Interviewer: What chemical problem does this site pose?

Designer: The target, an SH3 domain-containing protein from Micrococcales, presents strands where aromatic side chains lie among small residues, bordered by loops carrying both kinds of charge. A nanobody has to cover the nonpolar patches while accommodating the polar groups around them. Every structure and binding outcome here comes from computation, and none from measurement.

Interviewer: The target sequence is: MRAQLTADHEVPDRAPLTVRPGDPVTVGDRDTEWPAFVFITAVNGCGWVPARHVDIDGAAGIVRTGYDTTELAARAGDVVELVAEDVESGWSWCRDAAGREGWVPNRVLARD

The starting nanobody is: QVQLVESGGGLVQAGGSLRLSCAASGYISSNTAFGWFRQAPGKEREGVAAMLVGSDVPLYADSVKGRFTISRDKGKNTVYLQMDSLKPEDTATYYCAATDPDHPRGNFAQWGQGTQVTVSS

Predicted starting complex, target first:
Amino acid sequence: MRAQLTADHEVPDRAPLTVRPGDPVTVGDRDTEWPAFVFITAVNGCGWVPARHVDIDGAAGIVRTGYDTTELAARAGDVVELVAEDVESGWSWCRDAAGREGWVPNRVLARD
Amino acid sequence: QVQLVESGGGLVQAGGSLRLSCAASGYISSNTAFGWFRQAPGKEREGVAAMLVGSDVPLYADSVKGRFTISRDKGKNTVYLQMDSLKPEDTATYYCAATDPDHPRGNFAQWGQGTQVTVSS
Repeated sequence: MRAQLTADHEVPDRAPLTVRPGDPVTVGDRDTEWPAFVFITAVNGCGWVPARHVDIDGAAGIVRTGYDTTELAARAGDVVELVAEDVESGWSWCRDAAGREGWVPNRVLARD
Repeated sequence: QVQLVESGGGLVQAGGSLRLSCAASGYISSNTAFGWFRQAPGKEREGVAAMLVGSDVPLYADSVKGRFTISRDKGKNTVYLQMDSLKPEDTATYYCAATDPDHPRGNFAQWGQGTQVTVSS
């Protein structure tokens, strides 16, 4: 399925985090803008992952479902392939014409 | 933004101990994470230990569990890495790192200059 961006999506030049099932993490606050997300720290990095991906026990957690925090930079008017939509988080995993992949907010995507 | 200064590195014989310190200055919140990383020559940098300020729950790489302890002195804004039972393979430059609480979707963004740990046999 294809979509066109209605606004730019800029990604800070920072390392993404990948977590795998079974990874131990610490669990911080929920994100105020994106309430499905919780801040986690792993030994190799930190970032925001959907809370449903983590088995949370207070300030500790174990990753249940893997997650890649990579975002896809794109400009208004760019066309991308929608690979997977995450309605709960409000983001979609997209692929651009160069084959690069990453998350894009649904609010800047126009389908069909 | 957080500024980080490491100290405590040096030369030690195998089986010995060192305590690394990381003095942190600037804004620190419950979403600030601290990490210790290391990089040996010719190898990729790897995470060694980490903790989130709000929880003080430590995490460790498998290679250092039971030998290294991360801790924090809230009163001094200092993060420590106690390294016991040191092995030659622990030889590396050790870096302290922190997240930037003003960039909540970011990873570790603030880095110290590093301190050398050399473990001789």

Numbering runs sequentially along each chain, with no antibody scheme. Each trial makes swaps in the incumbent, the best binder so far. What happens with L52F and V57I in CDR2, plus P104S in CDR3?

Designer: The variant is expected to be a weaker binder. F52 keeps leucine's contact with target F39 and adds T26 and G28, while I57 reaches beyond target T26 to A59 and A60. S104 retains proline's backbone hydrogen bond to target W48 but loses the packing against it. The blame can't be assigned to any one swap.

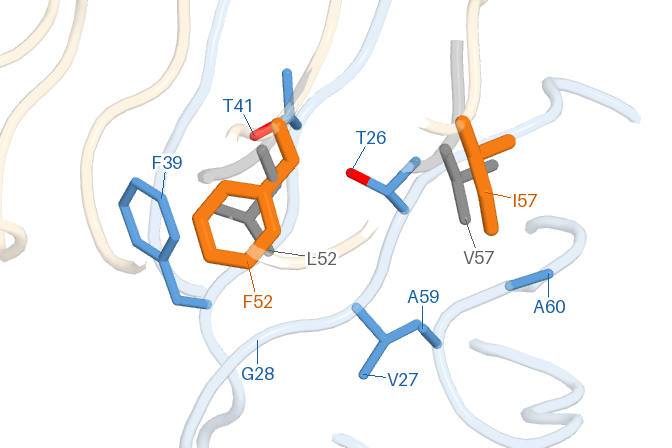
L52F and V57I near target T26, G28, F39, A59 and A60, with old side chains gray, new ones orange and target residues blue. In every panel, a dashed line is a polar contact in that particular model; a bond that most other predictions lack is treated as absent in the text.

Interviewer: What about P104L by itself?

Designer: That is predicted to be strongly deleterious. Leucine keeps neither proline's hydrogen bond nor its packing with target W48, although binder T99 picks up target F39. A long, branched side chain may fit this part of the loop poorly.

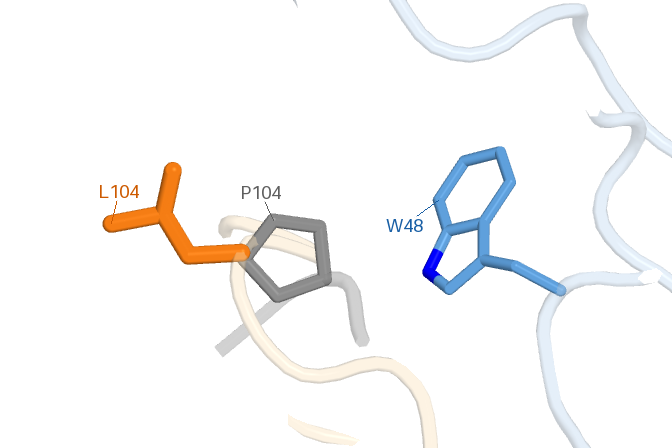
P104L beside target W48.

Interviewer: And R105K, next along CDR3?

Designer: A much weaker binder is expected. Lysine still lies against target W48, but arginine's salt bridge to target D31 disappears. The charge is unchanged, so arginine's reach and broad hydrogen-bonding tip probably matter.

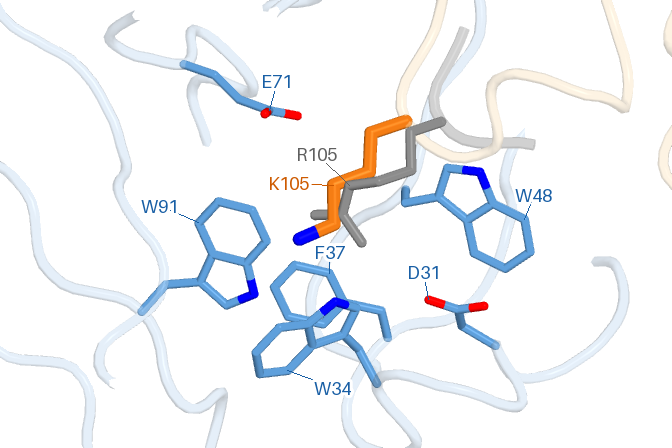
R105K with target D31, W48 and E71.

Interviewer: How does A109V, also in CDR3, fare?

Designer: It is predicted to be highly deleterious. Alanine only grazes target R14, and with valine the complex has no reliable predicted arrangement. So faint a contact doesn't explain the loss.

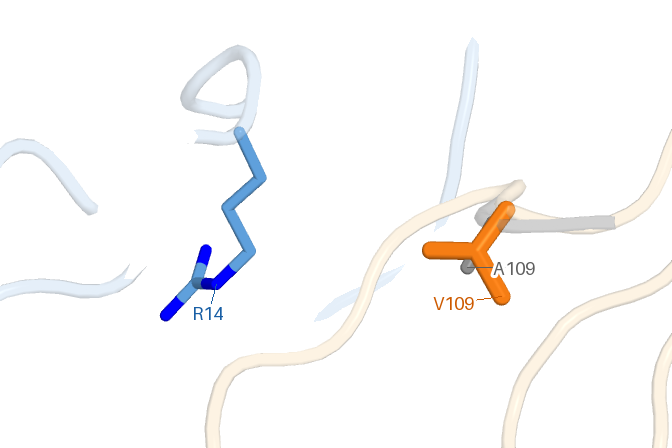
A109V next to target R14.

Interviewer: What does A50L do in CDR2?

Designer: This variant is expected to bind far more weakly. Alanine sits just within reach of target T41, A42 and V43, and the leucine version finds no convincing placement. I infer that there is little spare room here.

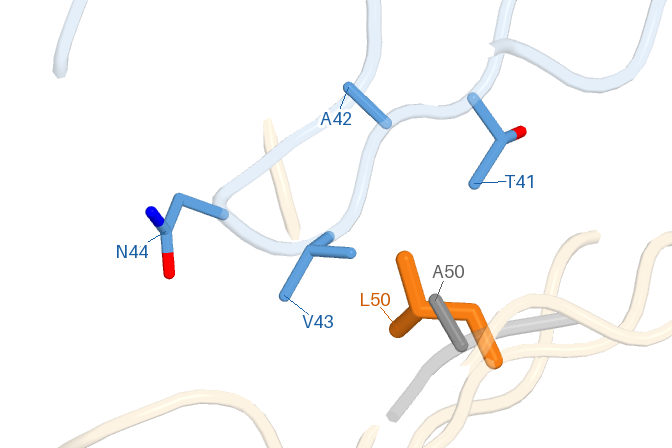
A50L facing target T41, A42 and V43.

Interviewer: Suppose A33V in CDR1 comes with H103Y and P104S in CDR3?

Designer: Together they are predicted to be deleterious. V33 rests on target T41 as alanine did. Y103 trades histidine's glancing contact with target R14 for packing on F39 and W48, but S104 loses its hold on the target. Binder F37 and L52 also leave target N44 and F39, and binder N107 loses its bond to target C46. The new aromatic packing may come at the expense of the wider fit.

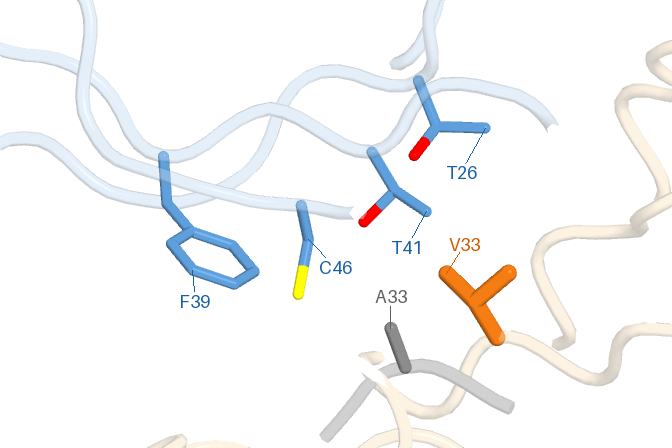
A33V with target F39, T41 and C46.

Interviewer: How about A50L, L52G and R105K together?

Designer: Expect a far weaker binder, with no dependable model of the complex. Glycine removes the side chain that met target F39, but A50L and R105K each carry a large predicted penalty alone, so its own effect is unknown.

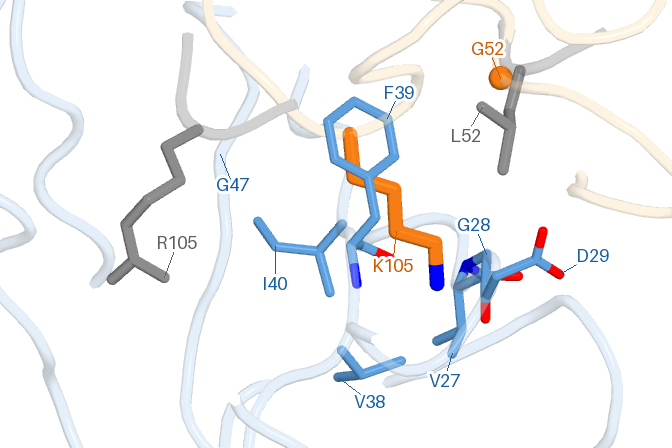
R105K and L52G near target D29, V38 and F39, with the variant laid onto the earlier design's pose.

Interviewer: What if the swap is R105Y?

Designer: It is predicted to be severely deleterious, and no clear binding mode emerges. Tyrosine could in principle pack against target W48, but it cannot form a salt bridge to D31. As with lysine, the likely problem is losing arginine's particular combination of shape and charge.

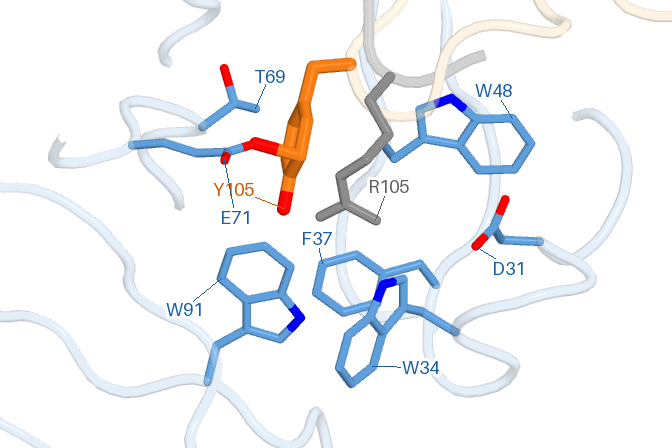
R105Y with target D31, W48 and E71.

Interviewer: And F108L in CDR3?

Designer: The result is expected to be a much weaker binder. Phenylalanine lies on target G45 and C46, whereas leucine meets D13. Binder N107 gains packing on target R14 but loses its bond to A15, and binder R105 lets go of target D31 and W48. A flat ring over that glycine seems to help seat the whole loop.

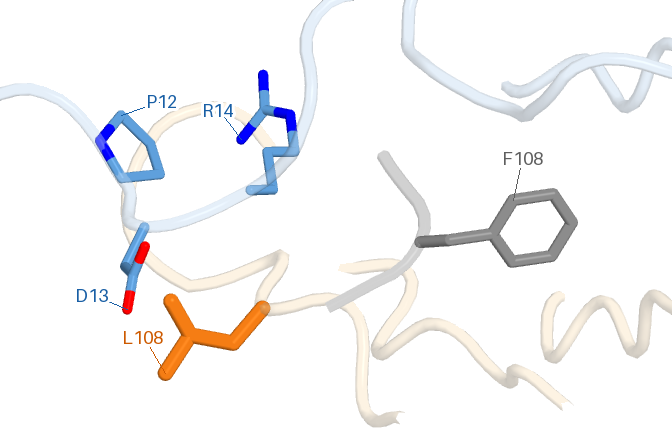
F108L near target P12, D13 and R14, with the old binder laid onto the new pose.

Interviewer: What about its neighbor, with N107I?

Designer: The predicted effect is strongly deleterious, leaving the binder's placement uncertain. Asparagine hydrogen-bonds to the backbone of target A15 and C46 and packs against G45. Isoleucine has no polar side-chain atoms to offer those backbone groups, which plausibly accounts for the loss.

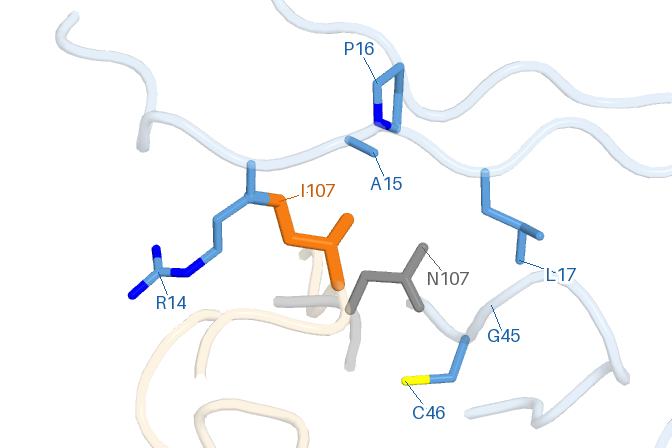
N107I among target A15, G45 and C46.

Interviewer: How does L52F do alone?

Designer: It is expected to be a far weaker binder. Leucine packs against target F39, while phenylalanine yields no trustworthy complex. The ring may be awkward here, though it is accommodated alongside V57I and P104S, so its cost seems to depend on context.

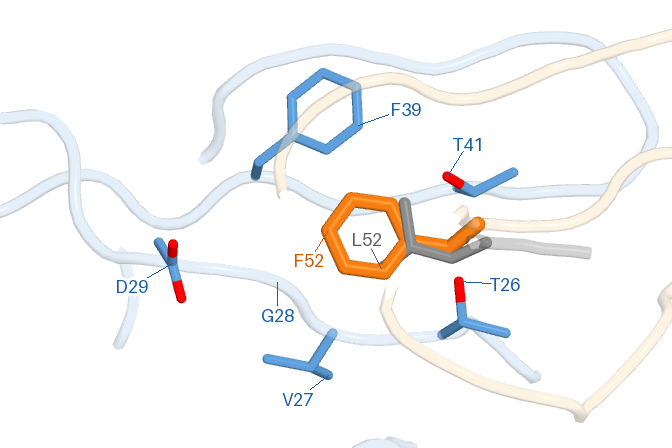
L52F near target T26, G28 and F39.

Interviewer: What happens with F108Y?

Designer: That swap is predicted to be beneficial, and the variant becomes the incumbent. Tyrosine covers target G45 and C46 just as phenylalanine does, consistent with a preference for a ring. The contacts don't reveal what the hydroxyl adds.

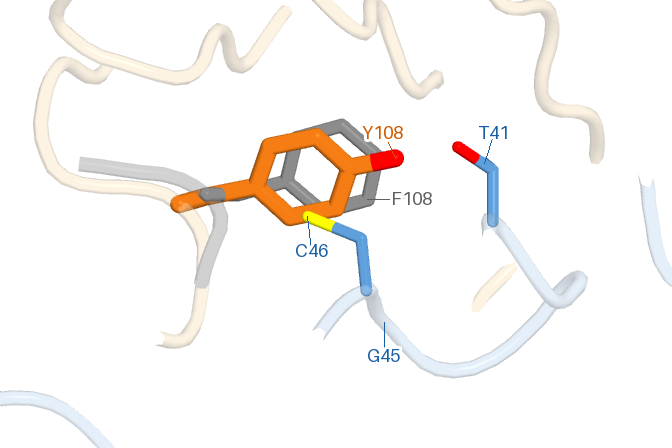
F108Y with target T41, G45 and C46.

Interviewer: And A109D on that background?

Designer: A stronger binder is expected, so this is carried forward too. In the incumbent, alanine packs on target R14; aspartate keeps that contact and adds a salt bridge. Charge pairing, which valine cannot offer, is the likely advantage. Meanwhile binder L52 replaces V57 and L59 in packing on target T26, and V57 forms a backbone hydrogen bond to that threonine.

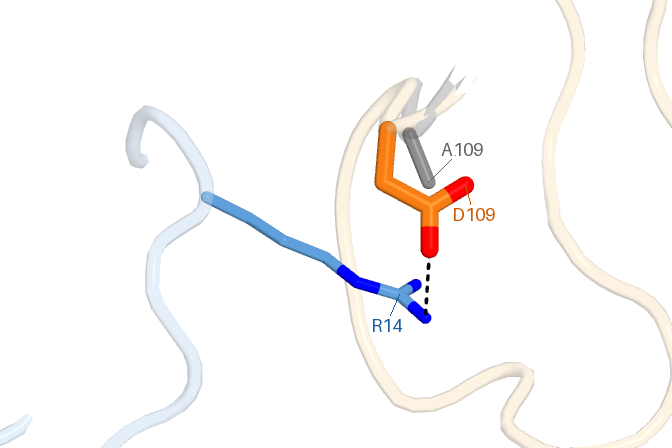
A109D beside target R14.

Interviewer: What does L52I do?

Designer: It is predicted to be neutral, and the incumbent stays. Isoleucine keeps leucine's contacts with target T26 and F39 and adds V27 and T41. Either aliphatic shape seems adequate, and touching more residues brings no evident gain.

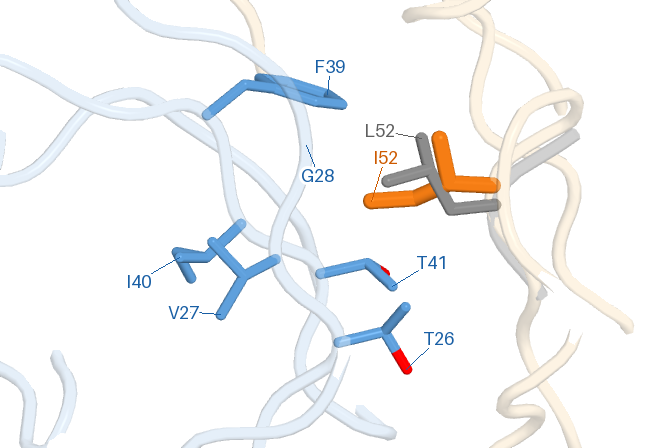
L52I with target T26, V27, F39 and T41.

Interviewer: And L52T?

Designer: That one is expected to be a weaker binder. Threonine hydrogen-bonds to target T26 and T41 but gives up leucine's packing on T26 and F39. Binder L59 returns to target T26, while binder V57 loses its backbone bond there. The new polar bonds apparently don't repay the lost nonpolar cover.

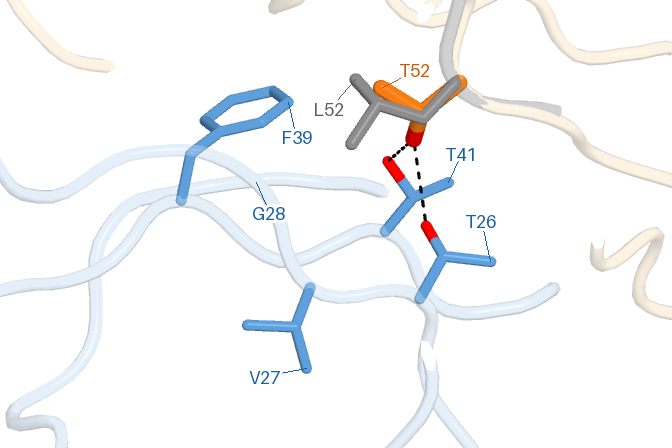
L52T with target T26, F39 and T41.

Interviewer: How about N31S in CDR1?

Designer: The prediction is neutral, so it isn't kept. Asparagine packs on target D29 and bonds to its backbone, whereas serine only brushes D29 and F39. Those asparagine contacts appear dispensable.

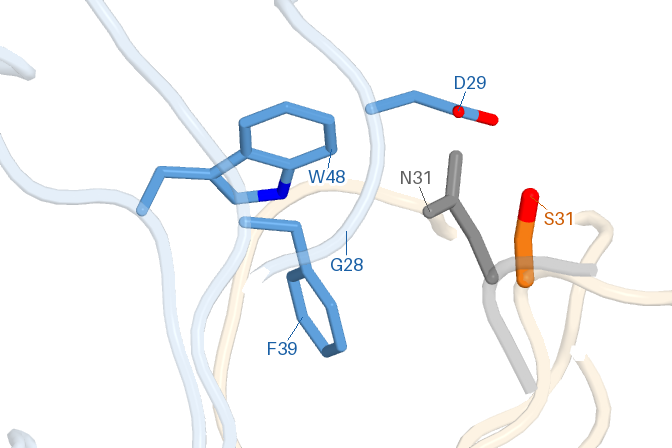
N31S near target D29 and F39.

Interviewer: What if N31S, L52I and P104S are combined?

Designer: The combination is predicted to be beneficial and becomes the incumbent. S31 now hydrogen-bonds to target D29, and I52 covers T26 and F39 as leucine did. P104 by this stage only skims target R14 and W48, while S104 hydrogen-bonds to R14. Binder R105 adds a backbone bond to target R14, and binder T99 gains target F39. Against that, binder A33 leaves target C46, and binder D102 approaches the like charge of target D29.

Since N31S and L52I are each predicted to be neutral, the serine at 104 may contribute. But it is never tried alone, and it also appears in two variants expected to bind more weakly, so the credit belongs to the set.

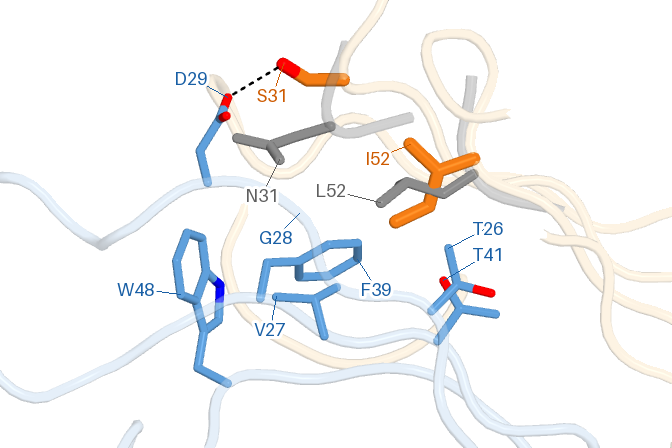
L52I and N31S with target T26, D29 and F39.

Interviewer: And T99V in CDR3?

Designer: It is predicted to be neutral, leaving the incumbent in place. Valine, similar in shape to threonine, keeps the packing on target F39 and adds C46. The hydroxyl seems to matter little.

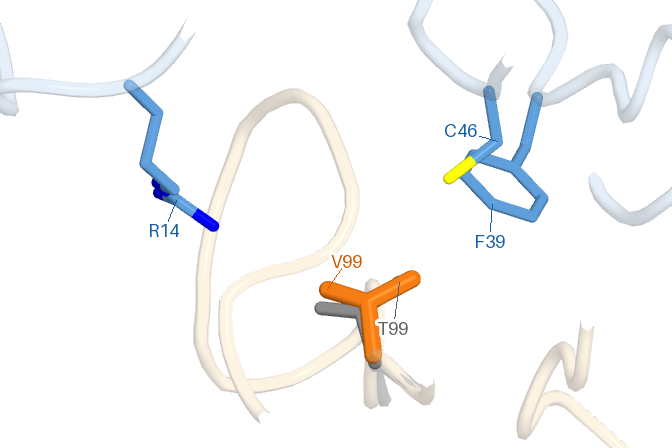
T99V with target R14, F39 and C46.

Interviewer: Which design comes out best overall?

Designer: The one carrying N31S, L52I, P104S, F108Y and A109D. Its interface is confidently modelled, and it is expected to be a much stronger binder than the start.

Its sequence is: QVQLVESGGGLVQAGGSLRLSCAASGYISSSTAFGWFRQAPGKEREGVAAMIVGSDVPLYADSVKGRFTISRDKGKNTVYLQMDSLKPEDTATYYCAATDPDHSRGNYDQWGQGTQVTVSS

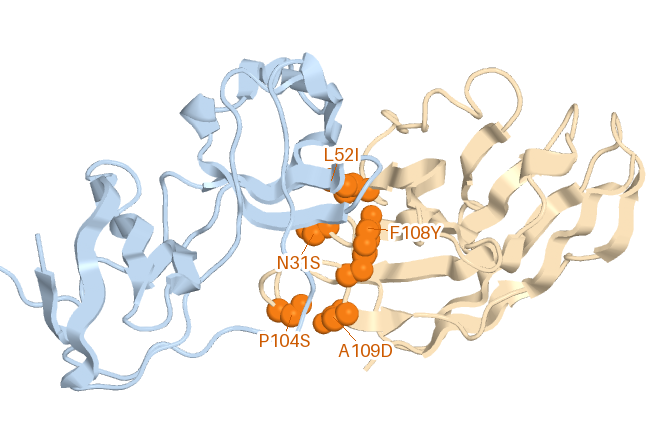
The whole final complex, with the target pale blue, the binder pale orange and side chains that differ from the start as orange spheres.

Interviewer: So what does this target want from a binder?

Designer: The predictions favor a closely fitted CDR3. They keep arginine at 105, which in the final model pairs with target E71 rather than D31 and bonds to the E10 backbone. They favor asparagine at 107 for the backbone of target A15 and C46, and an aromatic ring at 108, preferably tyrosine, over target G45 and C46. Target R14 is best met by aspartate at 109, with serine at 104 helpful only as part of a combination so far.

In CDR2, they favor small alanine at 50 and leucine or isoleucine at 52, covering target T26 and F39. Binder V57 and L59 continue along that strand, although neither is tested alone. Positions 31 and 99 tolerate the conservative swaps tried.

The predictions discourage leucine at 50, 104 or 108, phenylalanine or threonine at 52, valine at 109, and replacing binder R105 or N107. Extra contacts alone are a poor guide: the favored designs preserve the existing fit while adding polar partners for target R14.